Side-chain changes in a minibinder designed against an AAA family ATPase

Target, an AAA family ATPase from Gammaproteobacteria (possibly a single domain): MKTAFLTVLFNDVWYMMDSEMACKRRYTDLTMIIRPDFRELPLYDFILEFKYLKLTEVKLSGAEVKKLSLKKLKALEPVKEKLAEAKQQLLDYQTCLEEECHEVLKLQLISVVAVGFDRVVWQKVLKQ

Starting minibinder, 78 residues: SLKLFIAAIAKKFSKKIKDPKLARFATLVVALIIIYLNRKRPGEKPESLSINLGGVTVTLIPLDDDEVEVKVEVEESN

Computed backbone of the complex, before any changes:
Amino acid sequence: MKTAFLTVLFNDVWYMMDSEMACKRRYTDLTMIIRPDFRELPLYDFILEFKYLKLTEVKLSGAEVKKLSLKKLKALEPVKEKLAEAKQQLLDYQTCLEEECHEVLKLQLISVVAVGFDRVVWQKVLKQ
Amino acid sequence: SLKLFIAAIAKKFSKKIKDPKLARFATLVVALIIIYLNRKRPGEKPESLSINLGGVTVTLIPLDDDEVEVKVEVEESN
Repeated sequence: MKTAFLTVLFNDVWYMMDSEMACKRRYTDLTMIIRPDFRELPLYDFILEFKYLKLTEVKLSGAEVKKLSLKKLKALEPVKEKLAEAKQQLLDYQTCLEEECHEVLKLQLISVVAVGFDRVVWQKVLKQ
Repeated sequence: SLKLFIAAIAKKFSKKIKDPKLARFATLVVALIIIYLNRKRPGEKPESLSINLGGVTVTLIPLDDDEVEVKVEVEESN
């Protein structure tokens, strides 16, 4: 068993996991907002989009994908397209969420693209 | 608890992703990224992190420049 996190606990006591903040029918794949009673904890709020690419969509084998450097993986056109799509979705949702939320949030916007079951690329999205 | 955290994420992805194996994969990847980001402290050297569930192991390996490599191991079952 390969677990590194038995001493670092995430707990749904601290987070609203199924956000009721549906901003005009906009949804992320995951929204995690710290509950008001725990806002002072040194934790982030999160919104996240997950995108998946089949190996056929990148025209590479799993072995080839595993060998790519992270820079080359991020440079693949289908990967860039999915990251850009996720980025726009997250920025749109962030704007809506910040207008609706009563608390000052510590949002981290996370885009994730999986390529097969072989590699994952993720980025924090920075507000422009 | 970690199991409750993972279960909440799994519920969300099971509605989005029809393939159960892909949904479990997405759940583990996302859970691990969130744990990593909340654990990360300024000035500390990050450690690799792993979660295993249902024959799938996802490992985050920190790189330079706040980059992270994600590795996935899938066991053949049955």

The site centered on a hydrophobic face of the target's strands, including Leu30, Met32, Phe46, Leu48, Phe50, Val112 and Trp122, with Asp29 at its edge. The binder's first two helices covered this face, and its third strand lay near target Val120. All structures and outcomes here were predicted by computer, not measured in experiments. Mutations always refer to the binder, and each variant was built on and compared with the current lead, initially the starting design.

The first variant combined p.Leu22Thr and p.Leu49Phe. In helix 2, Leu22 had rested on target Tyr52 and Phe117, while strand residue Leu49 had no stable contact. The result was a predicted loss. Thr22 kept the same partners, and Phe49 only grazed target Leu6. A small polar residue may have covered the aromatic rings less well.

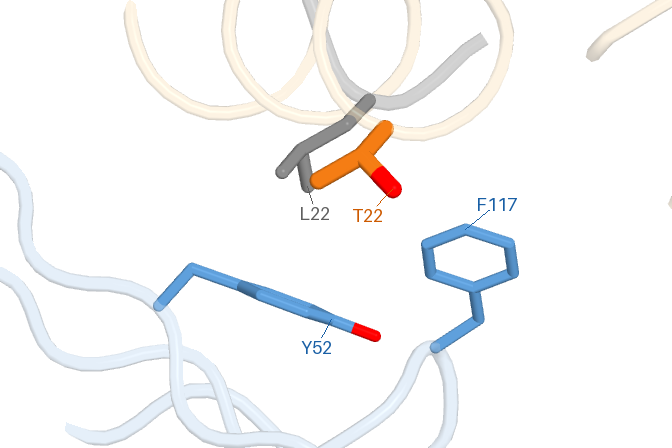
The p.Leu22Thr site with target Tyr52 and Phe117, showing the old side chain in gray, the new in orange and target residues in blue. Each close-up shows one of several predicted models, with close polar atoms joined by dashes; the text counts only contacts that most of the models share.

Next came p.Leu2Tyr and p.Lys16Arg, both in helix 1. Leu2 had made no lasting contact, and Lys16 had paired with target Asp29 and hydrogen-bonded to the Phe50 backbone. Predicted binding was essentially unchanged, and neither mutation was kept. Tyr2 reached target Phe10, while Arg16 preserved the salt bridge but lost the backbone bond.

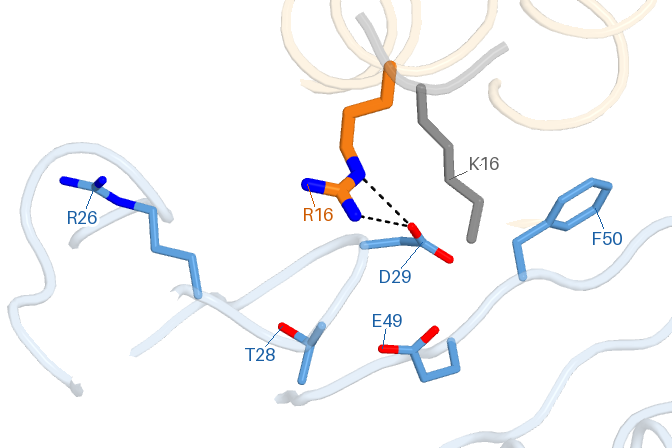
The p.Lys16Arg site with target Asp29, Glu49 and Phe50.

The mutations p.Ala8Lys and p.Pro42Met replaced a helix 1 alanine touching target Met17 and a helix 2 proline without a steady partner. This variant outperformed the start in silico and became the current lead. Lys8 added a hydrogen bond to the backbone of target Asp12, and Met42 reached target Thr3, Thr7 and Leu43. Either longer side chain could have helped by extending the interface.

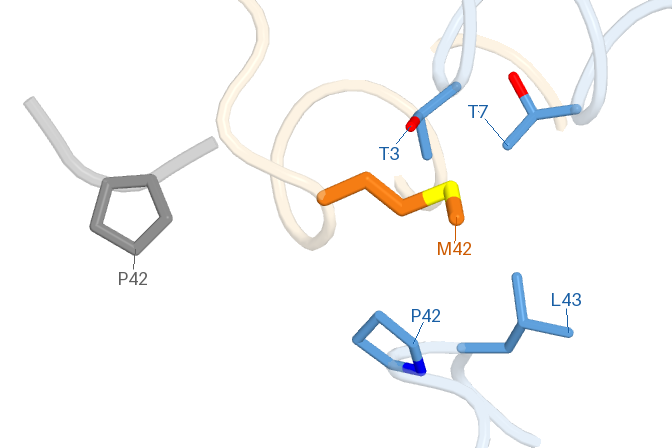
The p.Pro42Met site with target Thr3, Thr7 and Leu43, the old binder overlaid on the new pose.

Helix 2 then received p.Ile34Phe and p.Asn38Leu. Ile34 had contacted target Met32 and Phe46, while Asn38 had touched Leu43 and Phe46 and hydrogen-bonded to Tyr15 and the Tyr44 backbone. A predicted gain made this the current lead. The pose shifted: Phe34 also reached target Leu30, Leu38 lay against Tyr15, and binder Lys8, Lys12 and Lys16 gained salt bridges to target Asp12, Asp18 and Glu49, respectively. Nonpolar packing and new charge pairs together may have outweighed the lost hydrogen bonds.

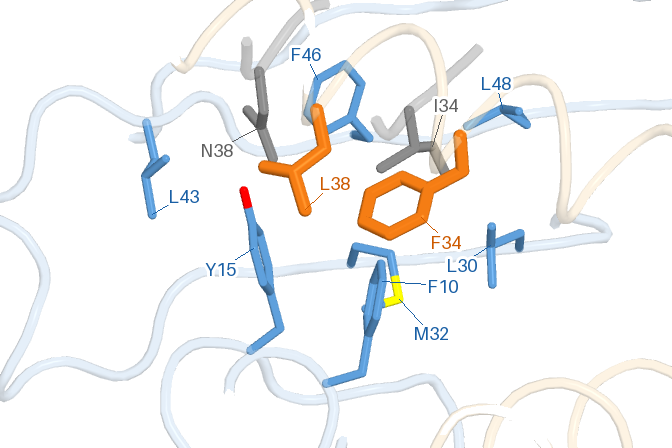
The p.Ile34Phe and p.Asn38Leu sites with target Tyr15, Leu30, Met32 and Phe46.

Another variant paired p.Phe34Gly, at the ring covering target Leu30, Met32 and Phe46, with p.Val70Ile, at a strand residue touching target Val120. It was computed to be unfavorable. Ile70 retained its partner, but Gly34 merely brushed target Phe10 and Leu30. Glycine probably left a hollow and may have loosened the helix.

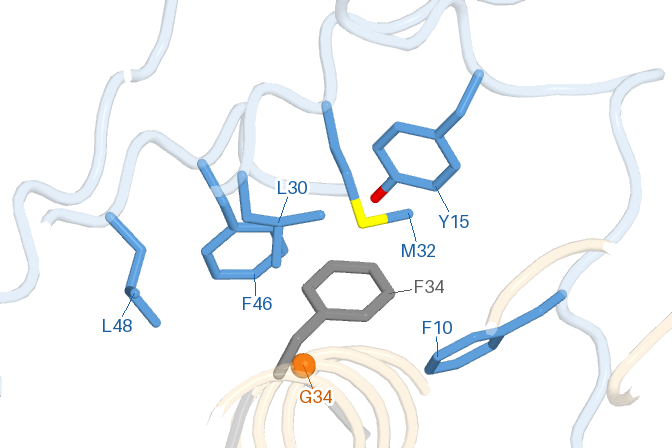
The p.Phe34Gly site with target Phe10, Leu30, Met32 and Phe46.

The pair p.Phe25Tyr and p.Val70Glu altered a helix 2 ring lying on target Phe50, Ala114 and Phe117, and the same strand contact with Val120. It underperformed in silico. Tyr25 kept only Phe117, although Glu70 reached target Arg119 and hydrogen-bonded to the Val120 backbone. The added hydroxyl may have suited the nonpolar recess poorly.

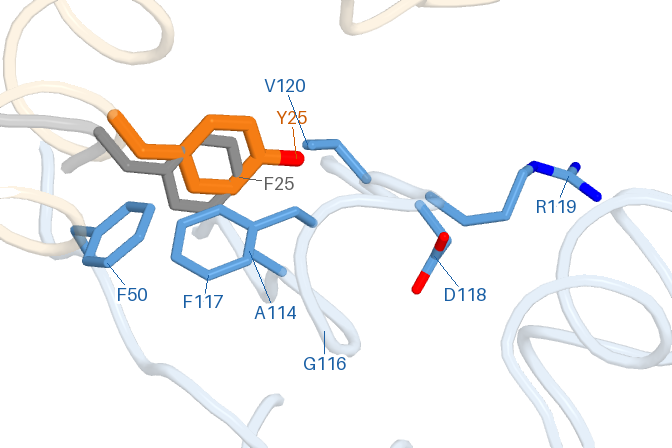
The p.Phe25Tyr site with target Phe50, Ala114 and Phe117.

The same ring was changed by p.Phe25Leu, together with p.Ile33Glu in helix 2, where isoleucine had sat against target Leu48, Val112 and Trp122. A large predicted loss followed, and the binder could not be placed reliably. Burying a carboxylate among hydrophobic residues was a likely cause, though losing the ring may have contributed.

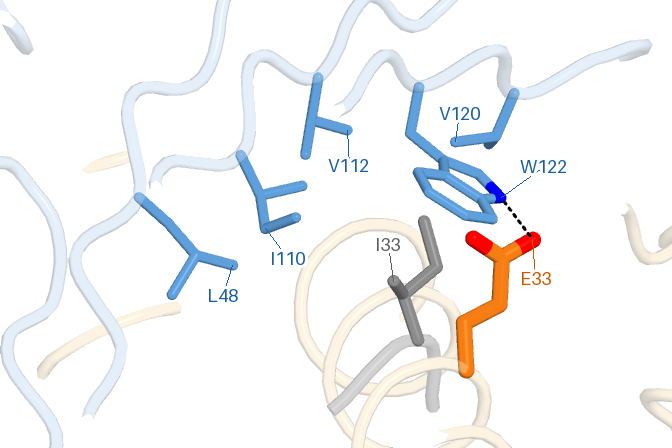
The p.Ile33Glu site with target Leu48, Val112 and Trp122.

Two basic residues were exchanged in p.Lys12Met and p.Arg41Lys. Lys12 had paired with target Asp18, touched Asp29 and hydrogen-bonded to the Thr28 backbone. Arg41, in helix 2, had lain on target Tyr44 and bonded to the Pro42 backbone. The changes were predicted to impair binding. Met12 touched target Asp18 and Leu30, and Lys41 touched Leu43 and Tyr44, but their polar bonds were gone, which plausibly explained the loss.

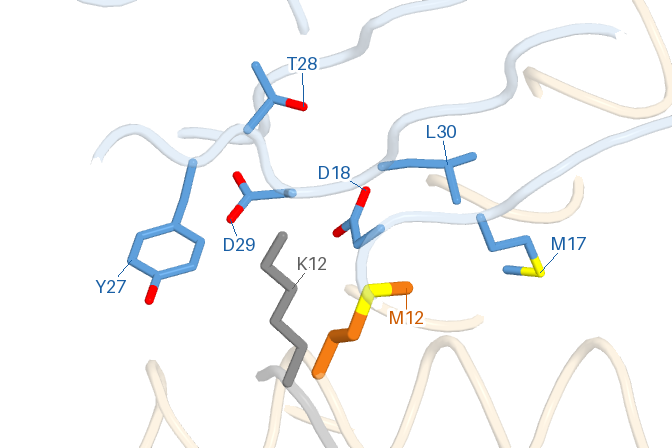
The p.Lys12Met site with target Asp18, Thr28, Asp29 and Leu30.

With p.Ile9Glu and p.Leu37Lys, the positions changed were a helix 1 contact with target Leu30 and a helix 2 contact with target Phe46, Ile110 and Trp122. The variant was computed to be strongly unfavorable and yielded no trustworthy pose. Both mutations brought charge to nonpolar surfaces, where shedding water would be costly.

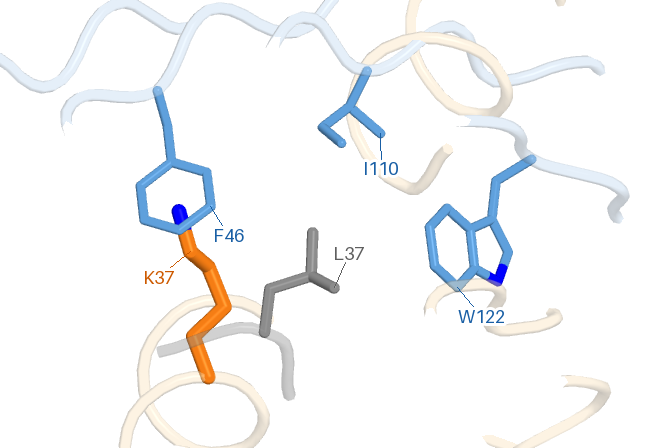
The p.Leu37Lys site with target Phe46, Ile110 and Trp122, the variant overlaid on the earlier pose.

Those two residues were also replaced through p.Ile9Leu and p.Leu37Val. This time predicted binding held about level, and the current lead stayed. Leu9 touched target Met17 instead of Leu30, and Val37 kept all the leucine's partners. Both positions apparently accepted some reshaping with aliphatic side chains.

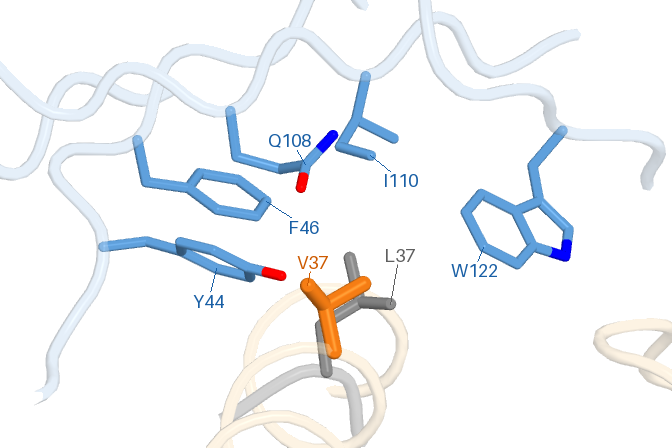
The p.Leu37Val site with target Phe46, Ile110 and Trp122.

The mutations p.Lys8Leu and p.Met42Leu revisited the lysine contacting target Asp12 and Met17 and the methionine now resting on target Leu43. There was no clear predicted change, and neither was adopted. Leu8 kept Met17 without the salt bridge, while Leu42 added target Trp14. The charge pair may have been dispensable, or its loss offset by the new packing.

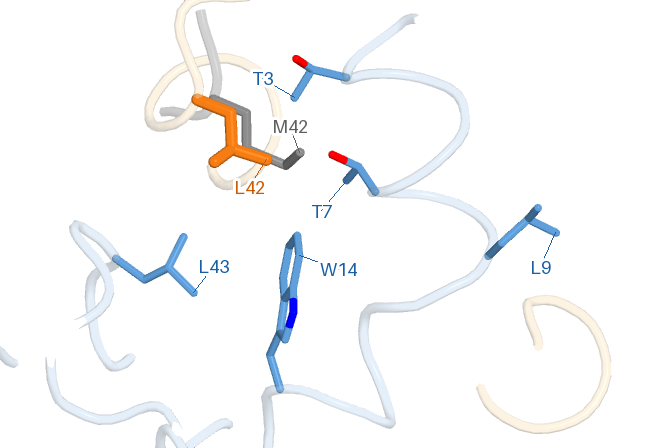
The p.Met42Leu site with target Trp14 and Leu43.

In the next variant, p.Ala26Val changed a helix 2 residue facing target Phe50, and p.Arg41Lys again replaced the arginine at target Pro42 and Tyr44. It markedly underperformed in silico. Lys41 again lacked the backbone bond. Val26 still touched Phe50, but binder Phe25 lost that ring and Ile33 lost target Leu48. Since the earlier Lys41 variant suffered less, crowding by valine was a plausible additional cause.

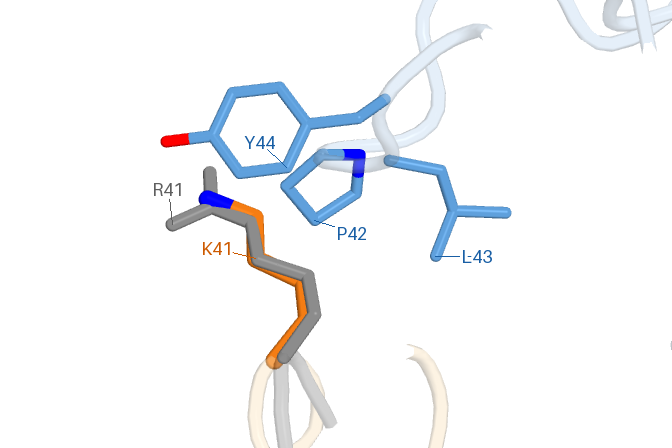
The p.Arg41Lys site with target Pro42, Leu43 and Tyr44.

The mutations p.Phe34Leu and p.Leu37Phe swapped the residues lying over target Leu30, Met32 and Phe46 and over target Phe46, Ile110 and Trp122. The predicted loss was large. Leu34 gave up Met32, Phe37 extended to target Lys124, and binder Ile9, Val30 and Ile33 each lost packing. Moving the ring along the helix seemed to disturb the wider fit.

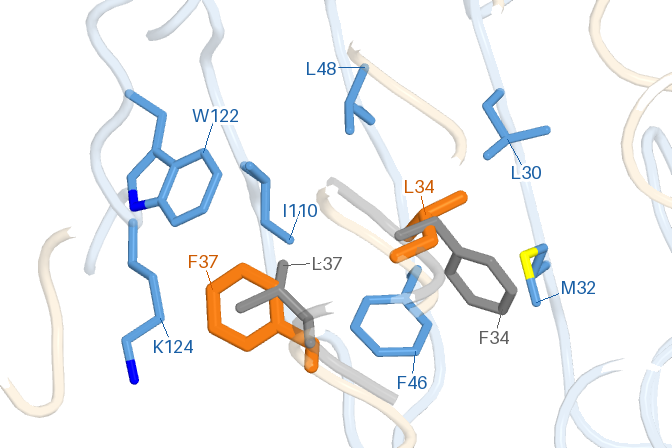
The p.Phe34Leu and p.Leu37Phe sites with target Leu30, Met32, Phe46, Ile110 and Trp122.

Then p.Phe13Tyr altered a helix 1 ring against target Asp29 and Phe50, and p.Val30Phe a helix 2 residue against target Leu30, Leu48 and Phe50. They were predicted to impair binding severely. Phe30 added target Val112, but Tyr13 lost Phe50, and binder Lys12 and Lys16 lost their bonds to the target's Thr28 backbone and Glu49. Extra bulk may have displaced helix 1.

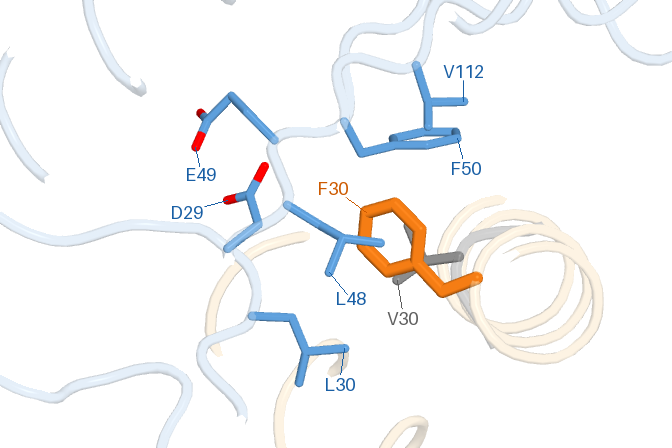
The p.Val30Phe site with target Leu30, Leu48, Phe50 and Val112.

The combination of p.Ser1Glu and p.Phe13Pro replaced the terminal serine, which skimmed target Phe10 and Asn11, and the same ring at Asp29 and Phe50. It fell far below the current lead in silico. Neither new residue held a contact, and binder Lys12 lost target Thr28 and Asp29. Proline was the likelier cause, as it removed the ring and tends to break helices.

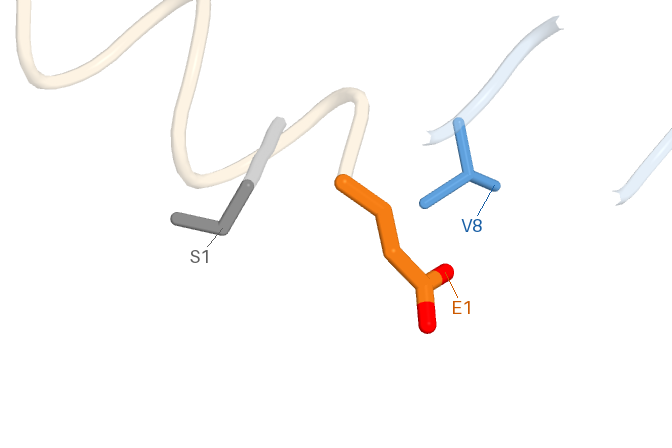
The p.Ser1Glu site with target Val8, the old binder overlaid on the new pose.

The mutation p.Phe34Leu, at the ring over target Leu30, Met32 and Phe46, was also tried with p.Ile35Leu, whose isoleucine had touched target Phe10. The pair was computed to be highly unfavorable. Leu35 added target Leu6, but Leu34 retained only Phe46. Every replacement of Phe34 had accompanied a predicted loss, suggesting that the ring mattered. Size alone was no explanation, because the glycine variant fared less badly than either leucine variant.

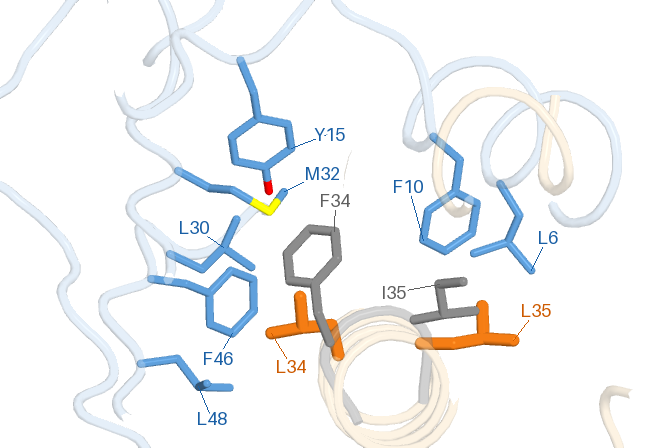
The p.Phe34Leu and p.Ile35Leu sites with target Leu6, Phe10, Leu30, Met32 and Phe46.

In helix 2, p.Lys21Glu and p.Met42Gln changed residues touching target Phe117 and Leu43, respectively. The outcome was a predicted loss. Glu21 stayed on Phe117, whereas Gln42 left Leu43 for target Phe5. Position 42 may have preferred a nonpolar side chain, although the charge reversal could also have been responsible.

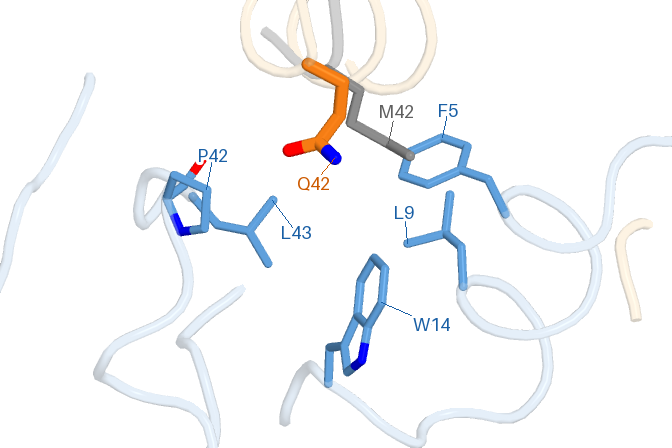
The p.Met42Gln site with target Phe5 and Leu43.

The mutations p.Ile9Val and p.Leu37Tyr returned to the contacts with target Leu30 and with target Phe46, Ile110 and Trp122. This variant underperformed in silico. Tyr37 kept its partners, added target Lys124 and hydrogen-bonded to Trp122, but Val9 scarcely reached target Met17 and Leu30. Thinner packing at position 9, excess bulk at 37, or both may have outweighed the new bond.

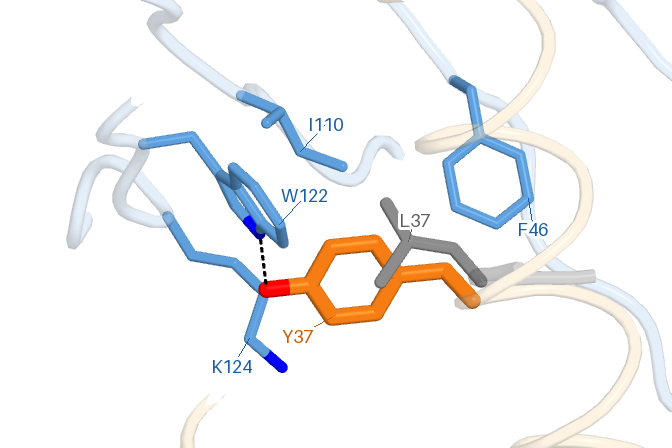
The p.Leu37Tyr site with target Phe46, Ile110, Trp122 and Lys124.

The best design overall carried p.Ala8Lys, p.Pro42Met, p.Ile34Phe and p.Asn38Leu. It far outperformed the start in silico, and its interface was predicted with confidence.

Final sequence: SLKLFIAKIAKKFSKKIKDPKLARFATLVVALIFIYLLRKRMGEKPESLSINLGGVTVTLIPLDDDEVEVKVEVEESN

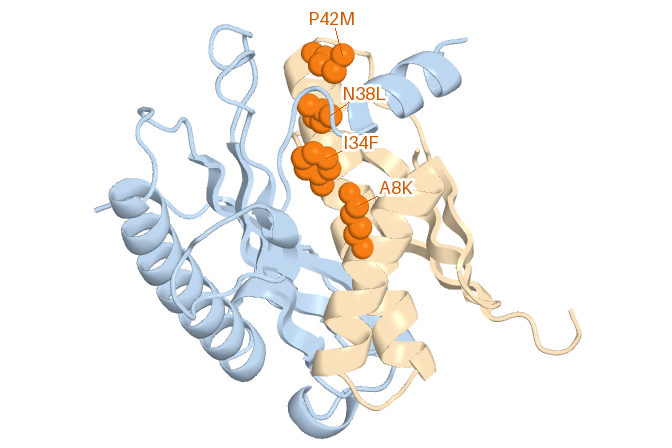
The final complex, with the target in pale blue, the binder in pale orange and side chains differing from the start as orange spheres.

Because mutations came in pairs, preferences at single positions remained inferences. The predictions favored a closely fitted hydrophobic core on the binder: Phe34 over target Leu30, Met32 and Phe46, Ile33 against Leu48, Val112 and Trp122, and leucine or valine at 37 against Phe46, Ile110 and Trp122. Around target Phe50, they favored binder Phe13 and Phe25 beside compact Ala26 and Val30. Isoleucine or leucine suited binder position 9, and Leu22 suited target Tyr52 and Phe117.

At the rim, the predictions favored binder Lys12 and a basic residue at 16 facing the target's acidic groups, Arg41 at the target's Pro42 backbone, Leu38 on target Tyr15, and methionine or leucine at 42 on target Leu43. They disfavored variants with charge in the core, hydroxyls on the rings at 13 or 25, proline within helix 1, loss of Phe34, or greater bulk at 26, 30 or 37.